Engineer: The target is the KH-like domain of the GTPase Der from Psychrobacter sp.

Target sequence: FKVSTNRLTQILEDAVAANPPPMSGGRRIKLRYAHLGGHNPPIIVIHGNQTGSLPKSYQRYLENEFRKVFNLEGTPLKVEFKLNT

Starting minibinder: SILAEYRRTQRQTLRAIRRLRRAVAREAGGTADGRRMIRLLRQLERAVANGSPRSVGIADKIHVAINHLPDAVDRDYITVMNFFQDLVAIASQ

Predicted structure:
């Protein structure tokens, strides 16, 4: 499974534009970029600020957006969030 | 080829780092946070140019430091990280 970080980040940006993340602690949660963090299965790592504050429902939304794009490629995916960014 | 892809991505990463360094100098160069980011970006540039695995640890520091800078530099930072993470992935082949 091979995909550029630029493509992953574009998918993330499109998903956020369609459904923005909520505020947390009076500040907007920023999702800055996504990259591959592993293989077999591929792991998509998402970086930003306050990623540990994302509601589980929003995390599932993002996972589903990535799965929709890559299910056409027949590749199982995991999505993880970098907790301290 | 893998080597050609690596060298292309390395060049893209270096160009992006220089662009971000200029943006930080413009937007925050008069602040301690901006000066620290410029020092980190010089370190990253050297590590990327040399193919050094130290680049990963330097990028981790930059990831924390970006949160102290104006939002105006975010797009240039994202561009750096997009190319850098691809470079790391190619190098791990």

Analyst: Every structure and every change in binding here is computed, not measured.

Engineer: What is the predicted effect on binding of changing the binder's methionine 81 to tyrosine?

Analyst: Decline, and a large one. Met81, in the binder's fourth helix, packs against the target's Tyr33. With tyrosine there, the model finds no convincing placement for the binder, so there are no new contacts to compare. A rigid ring may not fit where a flexible chain does. Methionine stays.

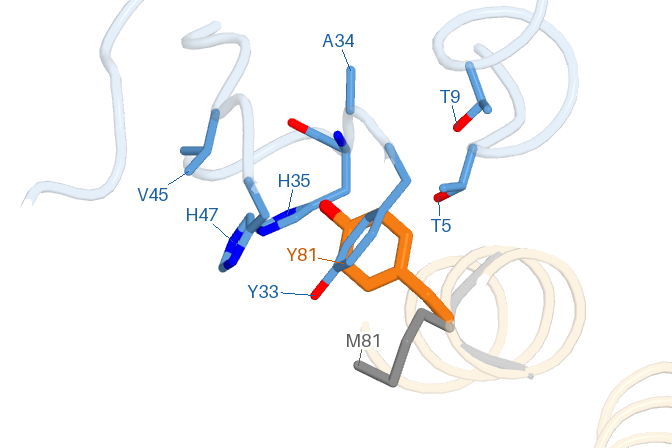
Methionine 81 to tyrosine, laid onto the earlier design's pose near target Tyr33 and His35, with the old side chain gray, the new one orange and target residues blue. In every panel, a dashed line is a polar contact in that particular model; the text follows the consensus of the predictions, so the two can differ.

Engineer: Is the glutamine 85 to tryptophan variant predicted to bind less or more avidly than the running best?

Analyst: More avidly. Gln85, also in the fourth helix, packs on the target's Thr5 and His35 and hydrogen bonds to His35. Tryptophan trades the Thr5 contact and that bond for packing against both Tyr33 and His35, and its broad ring plausibly suits those aromatic neighbors. The binder's His63 and Asn67 also gain contacts with target Lys82 and Asn49, respectively. This becomes the running best.

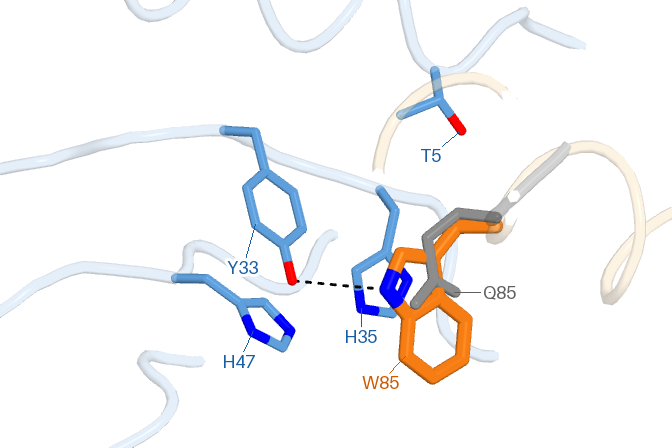
Glutamine 85 to tryptophan, with target Thr5, Tyr33, His35 and His47.

Engineer: Would the histidine 63 to aspartate variant be preferred over the running best?

Analyst: Yes, it is predicted to bind better. His63, in the third helix, rests against the target's His47 and Lys82. Aspartate instead hydrogen bonds to Tyr33 and His47, suggesting that a compact acceptor serves this spot better than a ring. Elsewhere, the binder's Asn82 gains packing and a hydrogen bond with target Asn6, while its Asn67 leaves target Asn49. Asp63 is carried forward alongside Trp85.

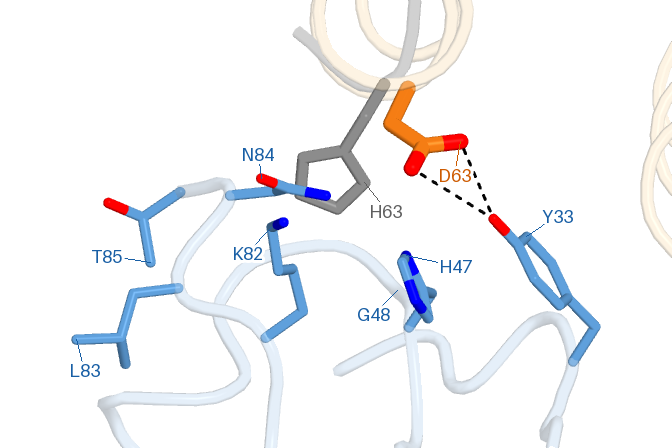
Histidine 63 to aspartate, with target Tyr33, His47 and Lys82.

Engineer: What does arginine 75 to tyrosine do to predicted affinity?

Analyst: Reduces it. Arg75, in the fourth helix, forms a salt bridge with Glu13 on a target helix. Tyrosine has no positive charge and makes no lasting contact with the target, so the lost charge pair is the likely cause. Arginine stays.

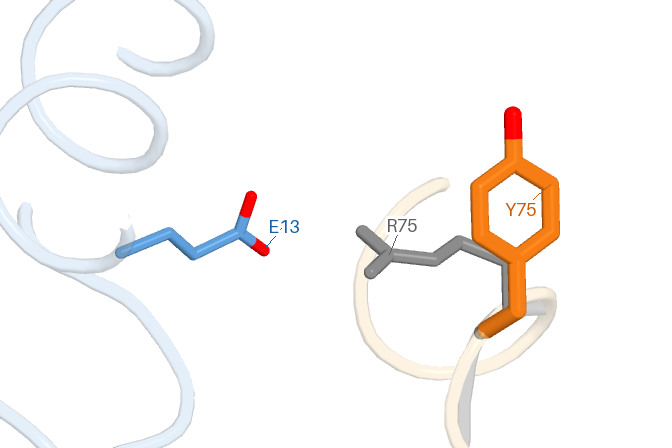
Arginine 75 to tyrosine, with target Glu13.

Engineer: Would ordering serine 92 to glutamine give me a better binder than I have now?

Analyst: No, an equivalent one, by prediction. Position 92 lies at the end of the fourth helix, where neither side chain holds on to the target. The hydrogen bond from binder Asn82 to target Asn6 disappears, with no evident cost. The edit is not kept.

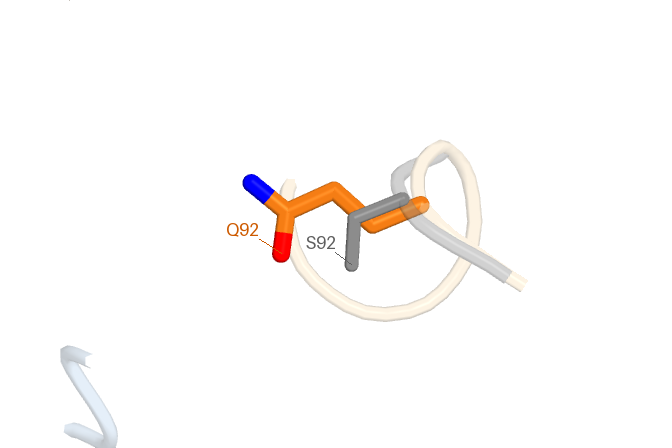
Serine 92 to glutamine, with no target residue close enough to draw.

Engineer: Briefly, what change in binding is expected from tryptophan 85 to tyrosine?

Analyst: Essentially none. In the running best, Trp85 packs on the target's Tyr33 and His35 and also hydrogen bonds to Tyr33. Tyrosine keeps the packing without the bond, which suggests that the aromatic face matters more. Tryptophan remains.

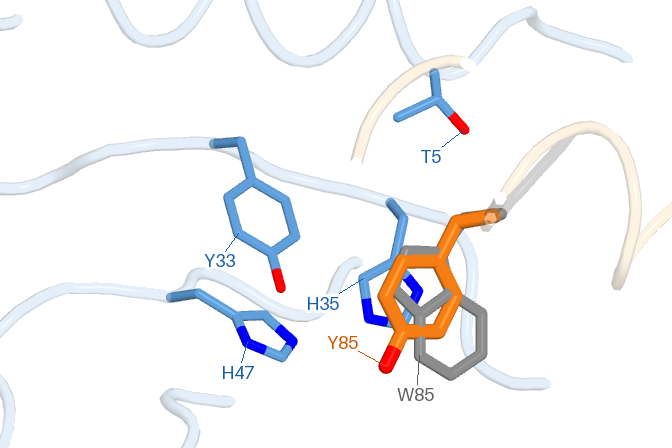
Tryptophan 85 to tyrosine, with target Tyr33 and His35.

Engineer: Does the methionine 81 to leucine variant bind less or more avidly in the model?

Analyst: Much less avidly. Leucine still packs on the target's Tyr33, but the binder's Ile66 and Ile78 lose their packing on target Arg32, and its Asp74 loses the salt bridge to that arginine. Given the tyrosine result too, this site seems to need a slender, unbranched chain that lets its neighbors settle against the target. Met81 is retained.

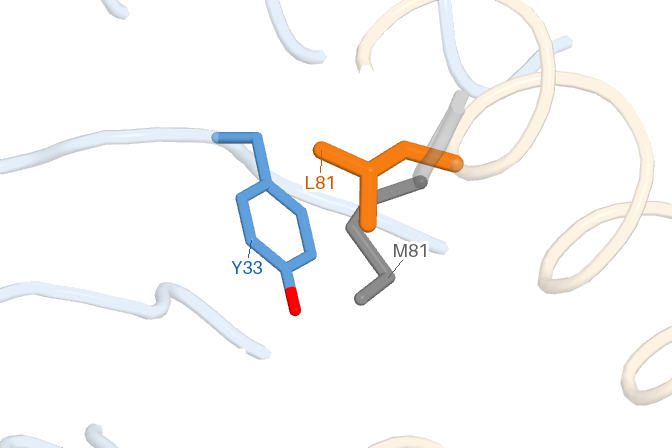
Methionine 81 to leucine, with target Tyr33.

Engineer: Would the tryptophan 85 to leucine variant be preferred for engaging the target?

Analyst: No, the running best is predicted to bind better. Leucine still touches the target's Tyr33 and His35 but lacks the hydrogen bond to Tyr33. Tyrosine lacks that bond too, without penalty, so the missing ring is the likelier explanation. New contacts from binder Asp63 to target Asn84 and from binder Asn82 to target Thr9 do not compensate. Trp85 stays.

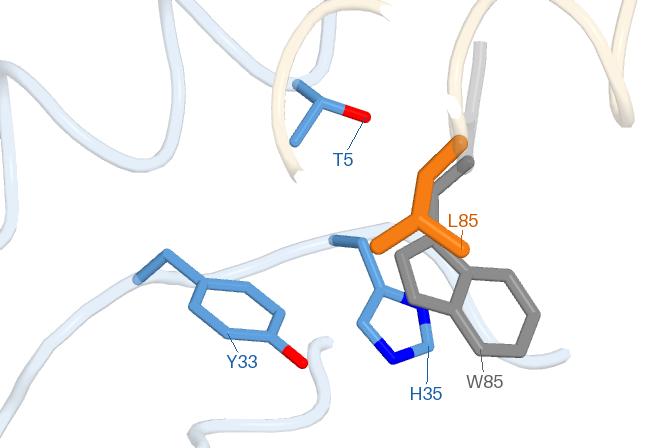
Tryptophan 85 to leucine, with target Thr5, Tyr33 and His35.

Engineer: How does isoleucine 66 to leucine affect computed affinity?

Analyst: It reduces it. Both side chains pack from the third helix onto the target's Arg32, so the contacts do not explain the drop. Isoleucine's branching may simply fit more snugly, and it is kept.

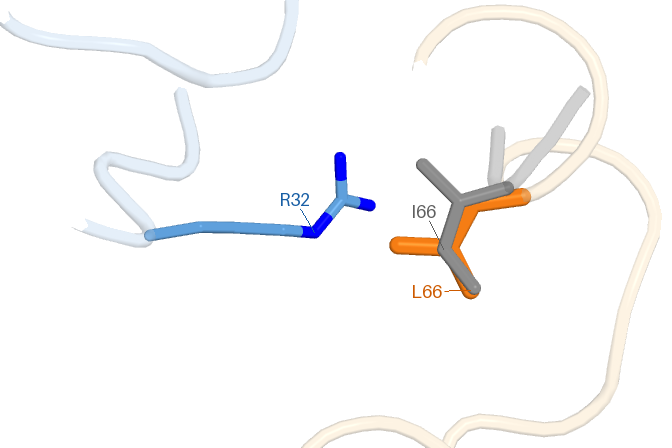
Isoleucine 66 to leucine, with target Arg32.

Engineer: If I ordered arginine 75 to leucine, should I expect a better binder?

Analyst: No, the prediction is a worse one. The salt bridge to the target's Glu13 goes, leucine puts nothing in its place, and binder Asn82 loses its hydrogen bond to target Asn6. An aromatic and an aliphatic replacement both fall short, which points to the charge as what counts. Arg75 remains.

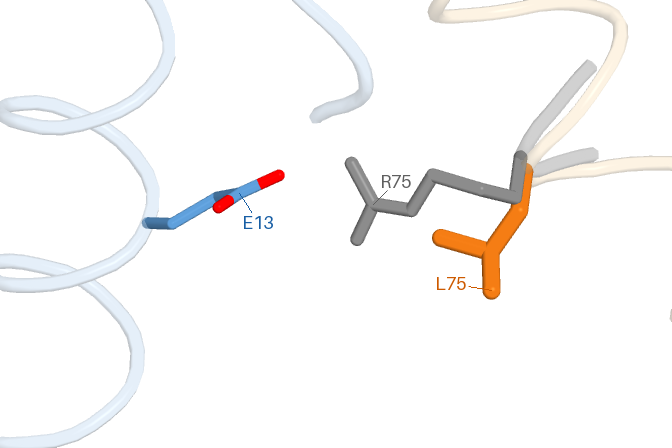
Arginine 75 to leucine, with target Glu13.

Engineer: What is the modelled consequence of tyrosine 77 to leucine for binding?

Analyst: Improvement. Tyr77, in the fourth helix, packs on the target's Arg32 and Tyr33, whereas leucine only grazes them. Meanwhile, the binder's Asp63 gains packing against target Tyr33 and His47, although its Trp85 loses the hydrogen bond to Tyr33. The smaller side chain may leave room for Asp63 to sit closer. Leu77 joins Asp63 and Trp85 in the running best.

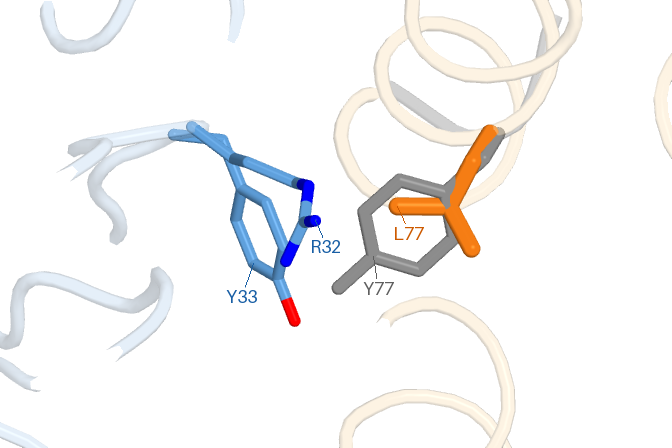
Tyrosine 77 to leucine, with target Arg32 and Tyr33.

Engineer: On that background, is serine 92 to glutamine predicted to bind less or more avidly?

Analyst: About equally avidly. Again, neither residue makes a steady contact with the target, and this time the rest of the interface is unchanged. Serine stays.

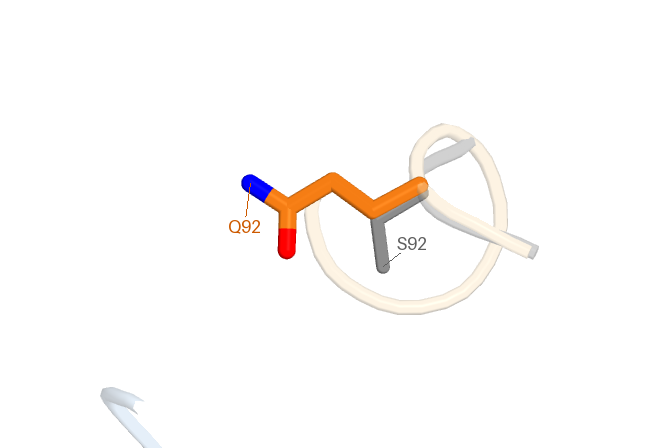
Serine 92 to glutamine, with no target residue within drawing range.

Engineer: Would the histidine 68 to glycine variant be preferred over the running best?

Analyst: No, neither is predicted to bind better. His68 is in the third helix but has no stable target contact, and glycine has none either, so removing the side chain apparently takes nothing from the interface. The edit is set aside.

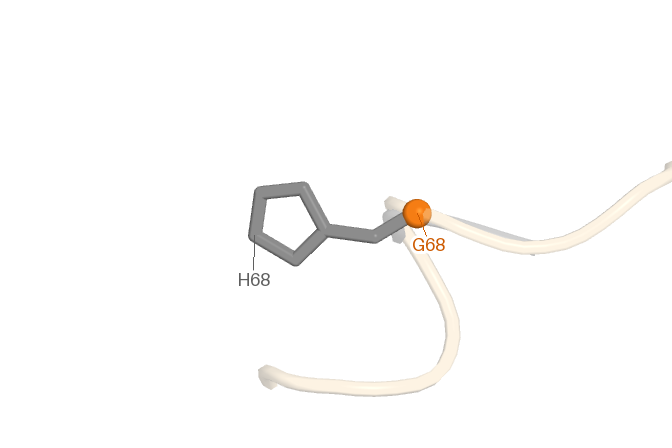
Histidine 68 to glycine, with no target residue near enough to show.

Engineer: What does threonine 31 to serine do to expected affinity?

Analyst: Leaves it about the same. Thr31 sits in a binder loop, and neither it nor serine engages the target, so the lost methyl group probably matters little. Threonine remains.

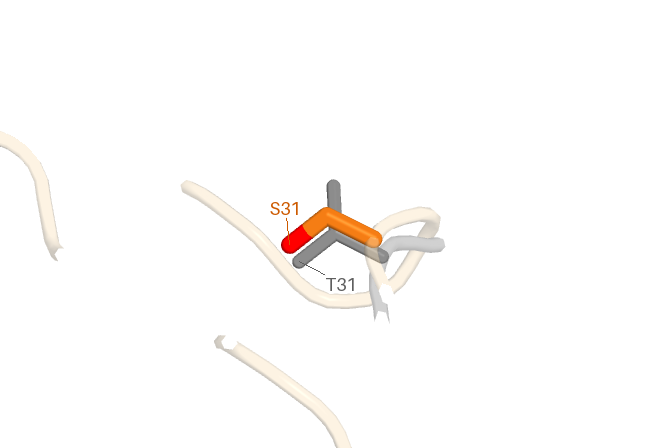
Threonine 31 to serine, with no target residue close enough to draw.

Engineer: Would ordering glycine 57 to alanine get me a better binder?

Analyst: No, a comparable one, according to the model. Alanine generally favors helices more than glycine does, and this site is in the third helix, but neither residue makes a lasting target contact. Gly57 stays.

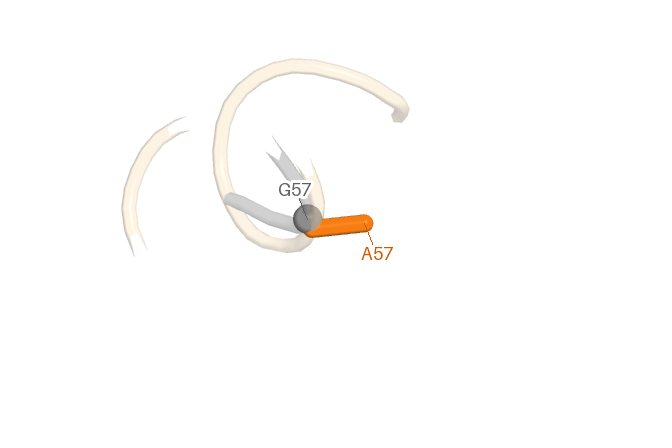
Glycine 57 to alanine, with no target residue within drawing range.

Engineer: What is predicted for binding with aspartate 74 to serine?

Analyst: Decline. Asp74, in the fourth helix, forms salt bridges with the target's Lys30 and Arg32 and also packs on Arg32. Serine, shorter and uncharged, keeps none of this, and binder Asp63 loses its packing on target His47. That basic patch appears to need an acidic partner, so aspartate is kept.

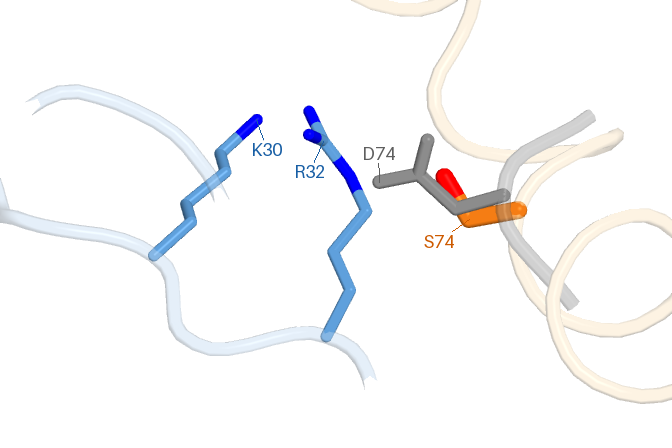
Aspartate 74 to serine, with target Lys30 and Arg32.

Engineer: Which design comes out best overall?

Analyst: The one combining glutamine 85 to tryptophan, histidine 63 to aspartate and tyrosine 77 to leucine. It is predicted to bind far better than the start, with a confidently modelled interface.

Final sequence: SILAEYRRTQRQTLRAIRRLRRAVAREAGGTADGRRMIRLLRQLERAVANGSPRSVGIADKIDVAINHLPDAVDRDLITVMNFFWDLVAIASQ

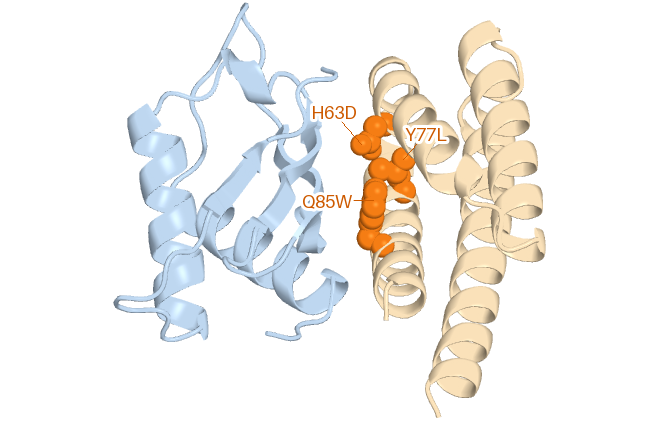
The whole final complex, with the target pale blue, the binder pale orange and the side chains that differ from the start as orange spheres.

Engineer: So what does this target want from a binder?

Analyst: Against the target's strands, the predictions favor methionine at binder position 81 for Tyr33, an aromatic ring at 85 for His35, and aspartate at 63 to hydrogen bond with Tyr33 and His47. They prefer isoleucine to leucine at 66, against Arg32, and leucine to the bulkier tyrosine at 77. They also favor matched charges: binder Asp74 for target Lys30 and Arg32, and binder Arg75 for target Glu13.

Other modelled contacts are untested by edits. The binder's Asp60 and Asp71 pair with target Lys82 and Lys30, respectively, its Val64 meets Asn84, and its Asn67 and Ile78 meet Arg32. Its Asn82 and Asp86 hydrogen bond to the target helix bearing Thr5, Asn6 and Thr9.

The predictions argue most strongly against tyrosine or leucine at binder position 81, and also against losing the ring at 85 or the charge at 74 or 75. The edits at 31, 57, 68 and 92, none of which holds the target, make no appreciable difference to predicted binding.